Mutating a minibinder against Microthrix WhiB

The target is the transcriptional regulator WhiB from Microthrix.

Target sequence: MQTWQRNASCVGLDSSIFYPPTDREAGRAKAVCAECPVRQDCLEFALTVREKEGVWGGLTAVERQRLVRRRRRQRRAALASTG

Starting binder sequence: NGNRRVSRRFIRRIRRFIREAKREFKDLPEILGRFQFKRDIRRTLEAIEEGDPRRTRRRFRRFLRVVRALGEMNGELPPDLQEELDELEEELNQ

Predicted starting complex, target first:
């Protein structure tokens, strides 16, 4: 079974592009991720391992943290409406 | 119990596991996962050399999480490596 990693658009690029020193400098990484056919798999991997650095699936660490908090709020709201 | 010492026996197990994981994933493509894998190994080994048991346990637990996720995505770990991973996680959780 092939992993999503071999199909990523970032394969062959310098990894430092995806670890920018500030979020303002994440644009190049985000542009590459926007074209990536496995962008969602990449993001879910980073969320699963609770990765705290770098641009994964087009999102910076701060953006991933916001996404996790948003998903938690949505899950709690859904459970409340069914109960 | 973050201040609990990490025994020399446990440190030898950590180092062995890292070697086996490096062998299993030597062909990871040059992408974020390869950098992350190398970084988490380096940070674990640094914590061991500094003699910081709380940081050693924390860094190694993070590394184990990455290895488990890679195994699940790449067609499962070899059984012996999976068993050692499970035992090490159990020991970290006490």
């Amino acid at each position: 079974m092939q992993t999503w990693q071999r199909n990523a658009s970032c394969v062959g690029l310098d990894s430092s592009i995806f670890y920018p020193p500030t979020d303002r400098e994440a644009g190049r990484a985000k542009a590459v991720c926007a074209e990536c056919p496995v962008r969602q798999d990449c993001l879910e991997f980073a969320l699963t391992v609770r990765e705290k650095e770098g641009v994964w699936g087009g999102l910076t660490a701060v953006e991933r943290q916001r996404l996790v908090r948003r998903r938690r709020r949505q899950r709690r709201a859904a459970l409340a409406s069914t109960g | 119990n973050g201040n609990r010492r990490v025994s020399r026996r446990f440190i030898r197990r950590i180092r062995r596991f890292i070697r086996e994981a490096k062998r299993e994933f030597k062909d990871l493509p040059e992408i974020l996962g390869r950098f992350q894998f190398k970084r988490d190994i380096r940070r674990t080994l640094e914590a061991i050399e500094e003699g910081d048991p709380r940081r050693t346990r924390r860094r190694f637990r993070r590394f184990l999480r990455v290895v488990r996720a890679l195994g699940e995505m790449n067609g499962e770990l070899p059984p012996d490596l999976q068993e050692e991973l499970d035992e090490l996680e159990e020991e970290l959780n006490q």

Nothing here is measured; every structure and every effect on binding is a computed prediction.

The first variant carries R43→V in binder helix 2, where the arginine forms a salt bridge with target E53. As modeled, it appears to impair binding severely relative to the reference, the best design so far, which is still the starting sequence. The variant cannot be reliably placed on the target. Valine is short and uncharged, so losing the bridge is the likely cause.

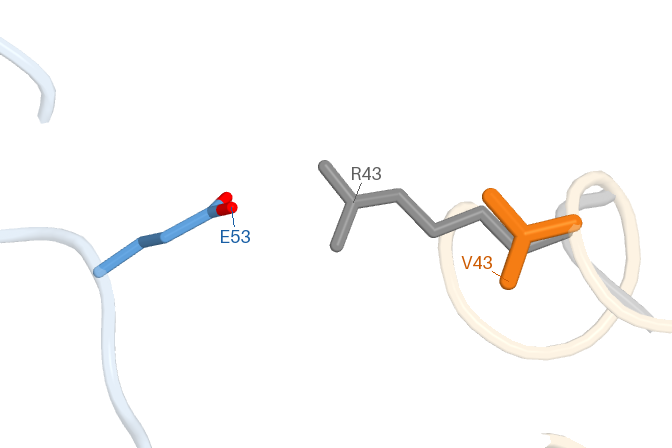
R43→V near target E53, with the variant overlaid on the earlier pose; the old side chain is gray, the new one orange and the target residue blue. In every panel, a dashed line is a polar contact in that particular model; only those that persist from model to model count as bonds in the text.

I31→T alters a helix 2 residue that rests against target Q5, C10 and V11. Judged against the reference, the variant's predicted hold is firmer. Threonine keeps those neighbors and adds a hydrogen bond to Q5. Nearby, binder P29 reaches target R6, and binder E30 makes a backbone-to-backbone hydrogen bond with target G12. A small hydroxyl side chain probably suits this partly polar patch. The variant becomes the reference.

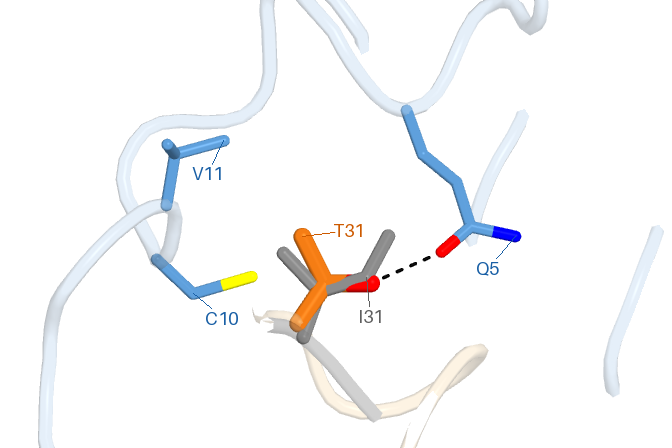
I31→T with target Q5, C10 and V11.

The next mutation is R43→E, reversing the charge paired with target E53. The predicted effect is a much looser hold. Glutamate finds no lasting partner, and binder T31 loses target V11, although binder A69 gains target T48. Loss of the salt bridge, perhaps compounded by repulsion from E53, would explain the drop. R43 stays.

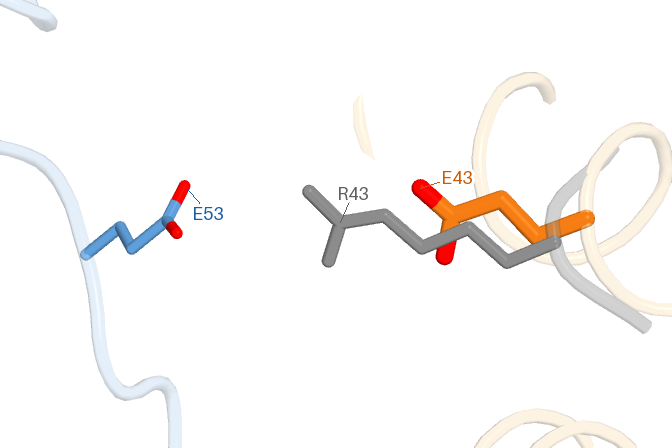
R43→E beside target E53.

Q36→A and D40→R in helix 2 come with R62→G in helix 3. Binder Q36 hydrogen-bonds to target E51 and lies against target W56, D40 has no stable contact, and R62 only grazes target R50 and K52. Computed affinity is diminished versus the reference, and the set is dropped. A36 keeps only W56, and G62 has no steady partner. R40 forms a salt bridge with E51 and a hydrogen bond to the target V49 backbone, gains that apparently fail to offset the other changes.

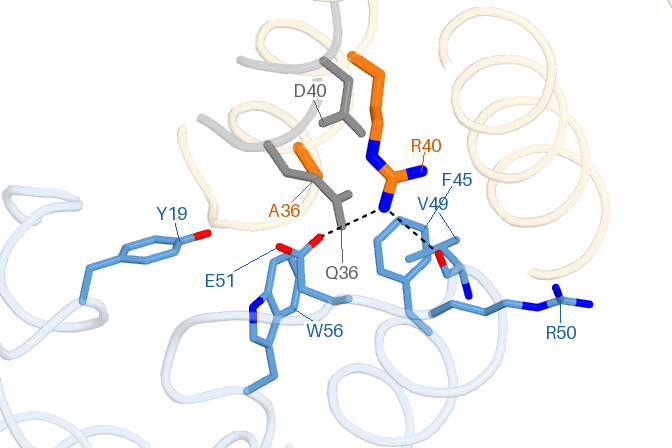
Q36→A and D40→R with target residues including V49, E51 and W56.

L32→F enlarges a helix 2 residue nestled among the target aromatics F18, Y19 and W56. In predicted binding the variant underperforms the reference, so leucine stays. Phenylalanine keeps F18 and W56 but loses Y19. The hydrogen bond from binder T31 to target Q5 and the salt bridge from binder R39 to target E51 also go, suggesting that the rigid ring shifts the helix.

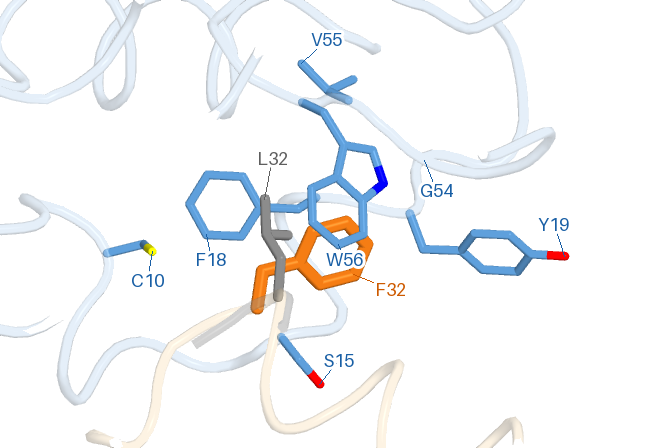
L32→F among target residues including F18, Y19 and W56.

Q36→A now comes alone, removing the amide that bonds to target E51 beside W56. The modeled mutation appears to impair binding and is not kept. Alanine still touches W56, but the E51 bond is gone, and binder T31 loses both its bond to target Q5 and its contact with V11. Glutamine probably helps seat the helix, and its removal could account for the earlier loss with D40→R and R62→G.

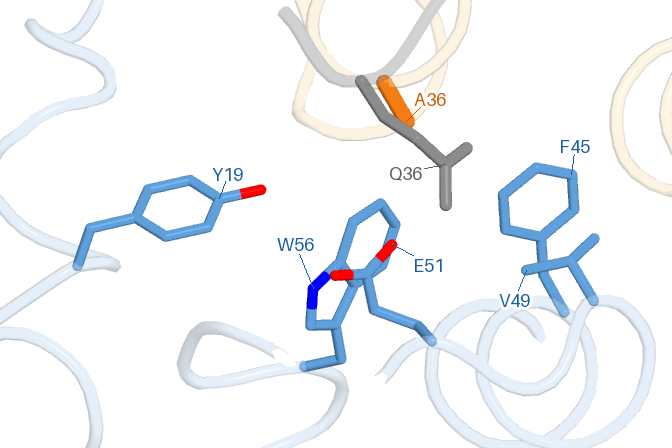
Q36→A with target Y19, F45, V49, E51 and W56.

E24→R changes a helix 1 residue with no persistent target contact. Set against the reference, the predicted hold is neither firmer nor looser. The arginine just brushes target M1, probably too far out on the rim to matter. The reference keeps E24.

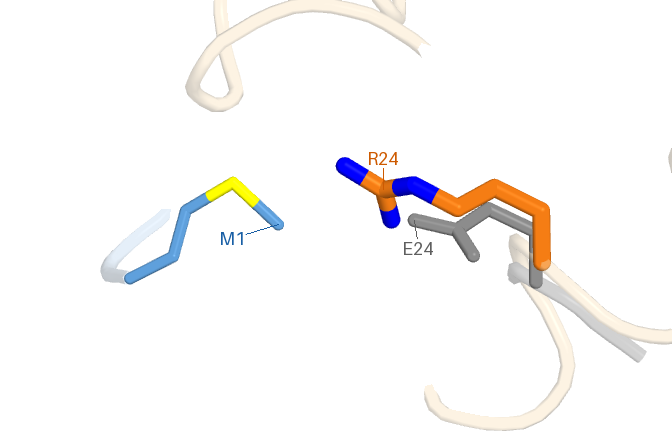
E24→R near target M1.

The next change is M73→E in helix 3, where methionine lies against target W4, D41 and F45. The computed effect is a tighter hold. Glutamate stays against W4 and F45, leaves D41 and gains a hydrogen bond to W4. Its methylenes plausibly preserve the packing while its carboxylate accepts a bond from the tryptophan. This variant, carrying T31 and E73, becomes the reference.

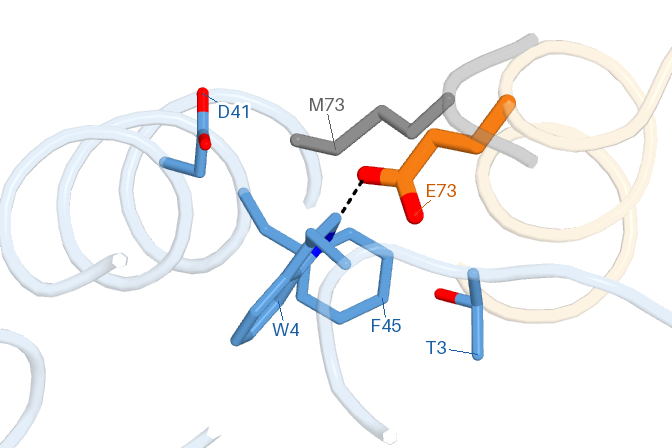
M73→E with target T3, W4, D41 and F45.

R39→Y, A69→Y and N74→L are made together. In helix 2, R39 forms salt bridges with target E51 and E53. In helix 3, A69 meets target F45, while N74 touches target M1 and bonds to the backbone of target Q2. Predicted affinity is greatly diminished, and the set is discarded. No dependable bound arrangement emerges. Lost charge pairing at binder position 39 and crowding at 69 are both plausible, but neither is isolated.

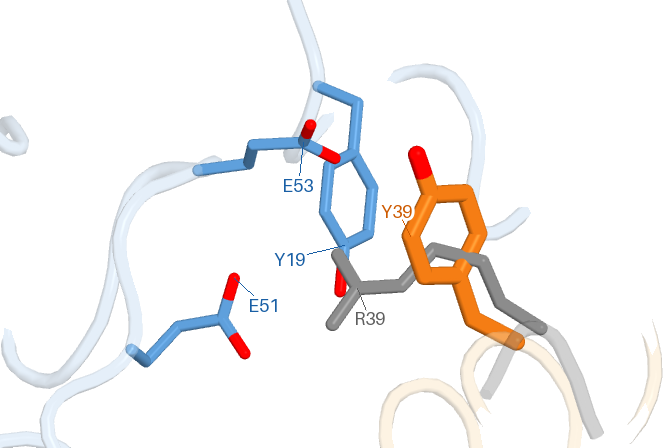
R39→Y overlaid on the earlier pose, with target Y19, E51 and E53.

N74→Q lengthens the binder amide that touches target M1 and bonds to the Q2 backbone. The variant's predicted binding parallels that of the reference, which stands. Glutamine keeps M1 and gives up the hydrogen bond, so that bond seems to contribute little.

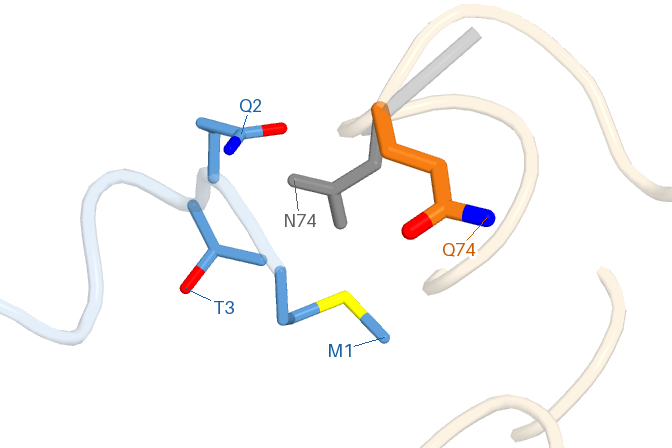
N74→Q with target M1, Q2 and T3.

G33→Y in helix 2 is combined with R62→Q and V66→L in helix 3. G33 skims target Q5 and W56, R62 grazes target R50 and K52, and V66 sits against target V49. In the model, the combination appears to impair binding, and it is set aside. Y33 spreads over target W4, Q5, C42, F45 and W56, Q62 bonds to the V49 backbone, and L66 moves to F45. However, binder T31 loses its bond to Q5 and binder E73 its packing against W4. The added bulk may displace useful contacts, though no single mutation can be blamed.

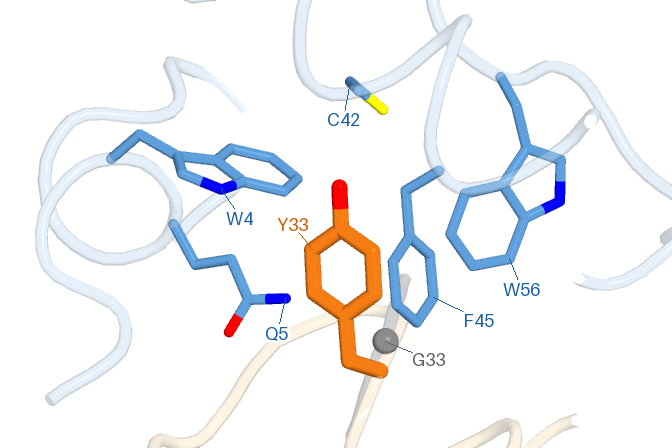
G33→Y with target W4, Q5, C42, F45 and W56.

R43→I puts a branched hydrocarbon in place of the arginine paired with target E53. Compared with the reference, the expected hold is far looser, and R43 is retained. Isoleucine makes no steady contact, and target E51 trades its salt bridge with binder R39 for one with binder R62. Valine, glutamate and isoleucine all fare badly here, pointing to the missing E53 bridge as the shared cause.

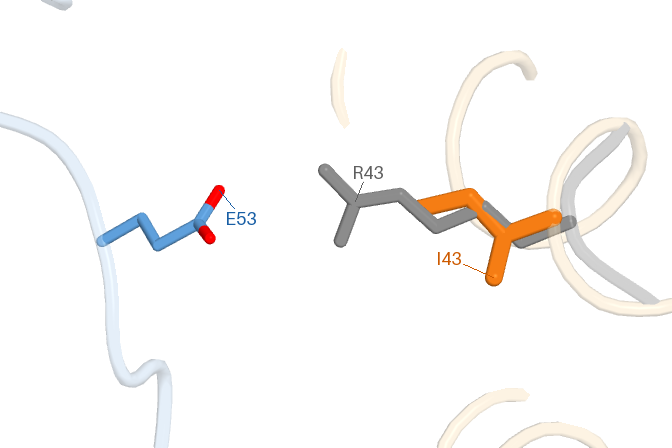
R43→I beside target E53.

The next mutations are K26→R, F35→M and V66→T. Loop residue K26 has no regular target partner, F35 in helix 2 leans on target S15 and Y19, and V66 on target V49. The predicted effect is a far looser hold, and none is adopted. The complex is too uncertain for contacts to be read. Losing the ring against Y19 or putting a hydroxyl against V49 could each be costly.

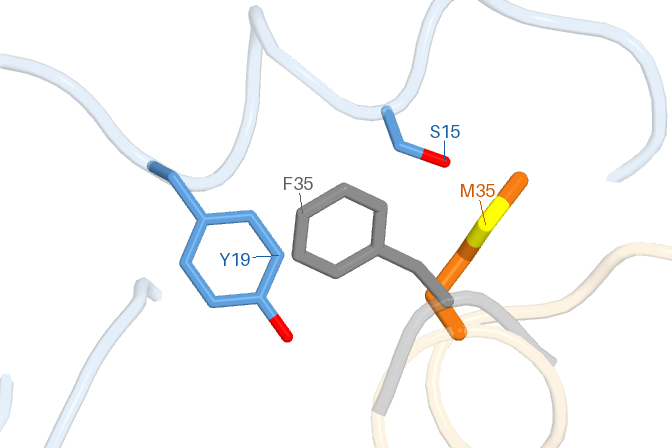
F35→M overlaid on the earlier pose, with target S15 and Y19.

E30→D, R34→K and N74→L follow. Loop residue E30 bonds through its backbone to target G12, R34 in helix 2 lightly touches target Q5, and N74 meets target M1 and the Q2 backbone. Computed affinity is roughly retained, and the reference is unchanged. D30 and K34 keep their predecessors' contacts, as might be expected of conservative swaps, while L74 keeps only M1. N74→L therefore looks an unlikely cause of the earlier drop with R39→Y and A69→Y.

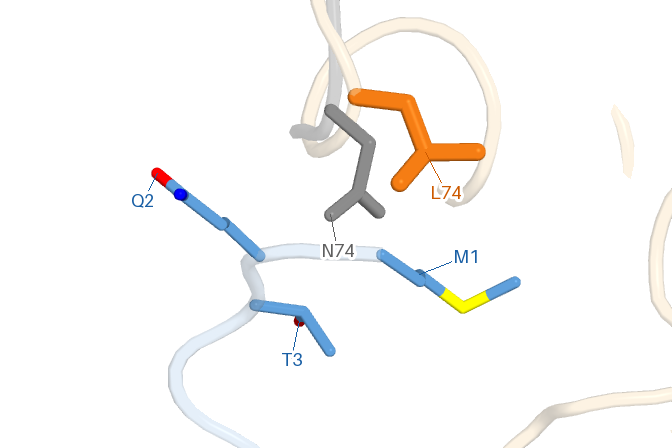
N74→L with target M1, Q2 and T3.

L32→Y, G33→A and R43→K all fall in helix 2. L32 contacts target F18, Y19 and W56, G33 skims target Q5 and W56, and R43 pairs with target E53. Modeled binding greatly underperforms the reference, and the variant is dropped. It has no trustworthy pose to inspect. Tyrosine may fit poorly, as phenylalanine seems to, and lysine may lack arginine's reach despite sharing its charge, but the effects cannot be separated.

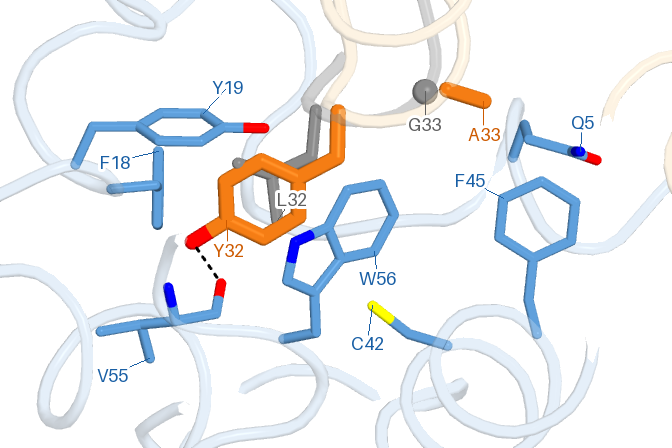
L32→Y and G33→A with target residues including Q5, F18, Y19 and W56.

T31→I is joined by V66→T and L70→F. T31 bonds to target Q5 and touches C10 and V11, while in helix 3 V66 meets target V49 and L70 meets target F45. When modeled, the set appears to impair binding sharply, so none of it carries forward. The binder's placement is unresolved. Undoing the favorable threonine probably contributes, and V66→T again accompanies a large loss, though it is not tested alone.

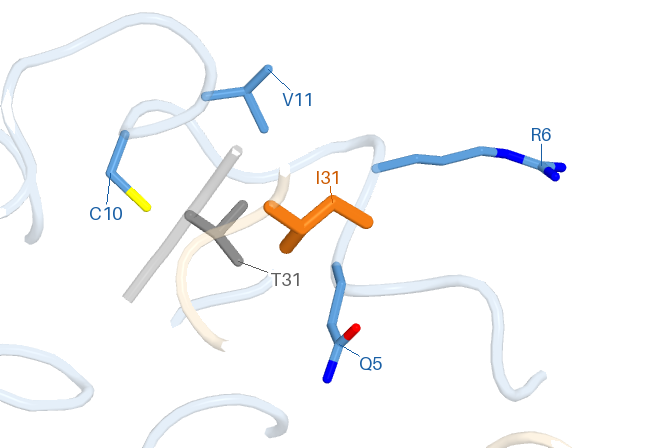
T31→I with target Q5, R6, C10 and V11.

R34→P, F35→I and A69→G replace residues that respectively graze target Q5, rest on target S15 and Y19, and touch target F45. Next to the reference, the predicted hold is much looser, and the variant is discarded. No reliable contacts can be assigned. Proline and glycine both tend to destabilize helices, and isoleucine removes the ring facing Y19, so either the fold or the interface may suffer.

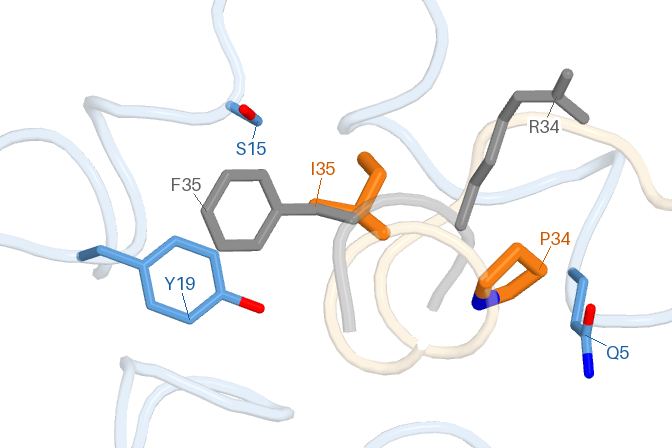
F35→I and R34→P with target Q5, S15 and Y19.

The next changes are E30→H, G33→I and P53→S. E30 has its backbone bond to target G12, G33 makes only slight contact with target Q5 and W56, and binder P53 in helix 3 has no stable target contact. The computed effect is a far tighter hold, and the variant becomes the reference. H30 gives up G12 and lies against target W4, Q5, A8 and C10. I33 fits against target W4, Q5, F45 and W56, while S53 remains without a partner. Binder T31 exchanges target Q5 and V11 for a bond to the C10 backbone and contact with S15, and binder F25 leaves target M1. Fuller packing around W4 and Q5 is the likely gain, though the credit cannot be divided among the mutations.

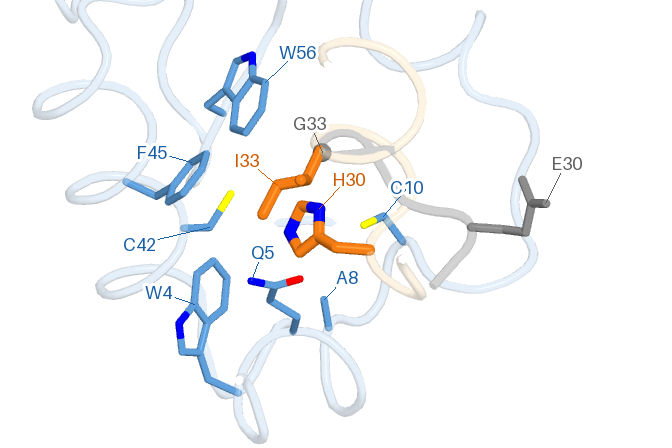
E30→H and G33→I, with the old binder overlaid on the new pose and target residues including W4, Q5, C10, F45 and W56.

This last variant is the best overall. It carries E30→H, I31→T, G33→I, P53→S and M73→E, and is predicted to bind far better than the starting design, with a confidently modeled interface.

Final binder sequence: NGNRRVSRRFIRRIRRFIREAKREFKDLPHTLIRFQFKRDIRRTLEAIEEGDSRRTRRRFRRFLRVVRALGEENGELPPDLQEELDELEEELNQ

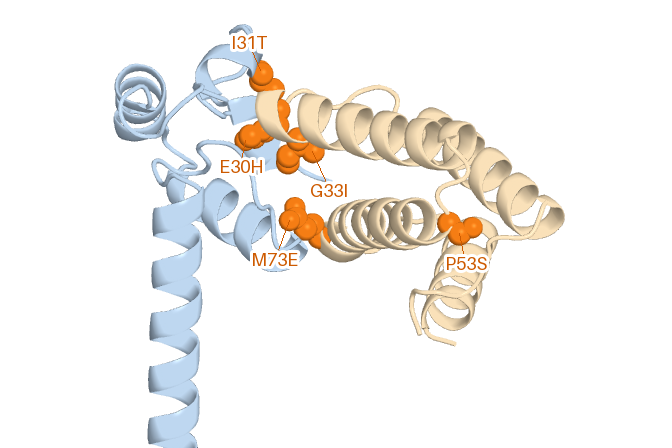
The whole final complex, with the target pale blue, the binder pale orange and the side chains that differ from the start as orange spheres.

The predictions favor a binder whose helix 2 serves both the target's acidic loop and its aromatic surface. Facing target E51 and E53, they favor arginine at 43 and a hydrogen-bonding glutamine at 36, each supported by single mutations, and probably arginine at 39. Against target F18 and W56, leucine at 32 does better than phenylalanine, while a ring at 35 seems to suit target Y19. Around target W4, Q5 and C10, they favor side chains that both pack and hydrogen-bond, namely threonine at 31 and glutamate at 73. Histidine at 30 and isoleucine at 33 appear to fill out that region, though they are supported only as part of a set.

In helix 3, the best model keeps the aliphatic V66, A69 and L70 against target V49 and F45, while peripheral binder positions 24 and 74 seem tolerant. The predictions argue most clearly against removing the charge at 43, trimming 36 to alanine or placing a ring at 32. On the weaker evidence of combined mutations, they also disfavor a polar residue at 66, aromatic bulk at 33, 69 or 70, and new helix breakers along the binding face.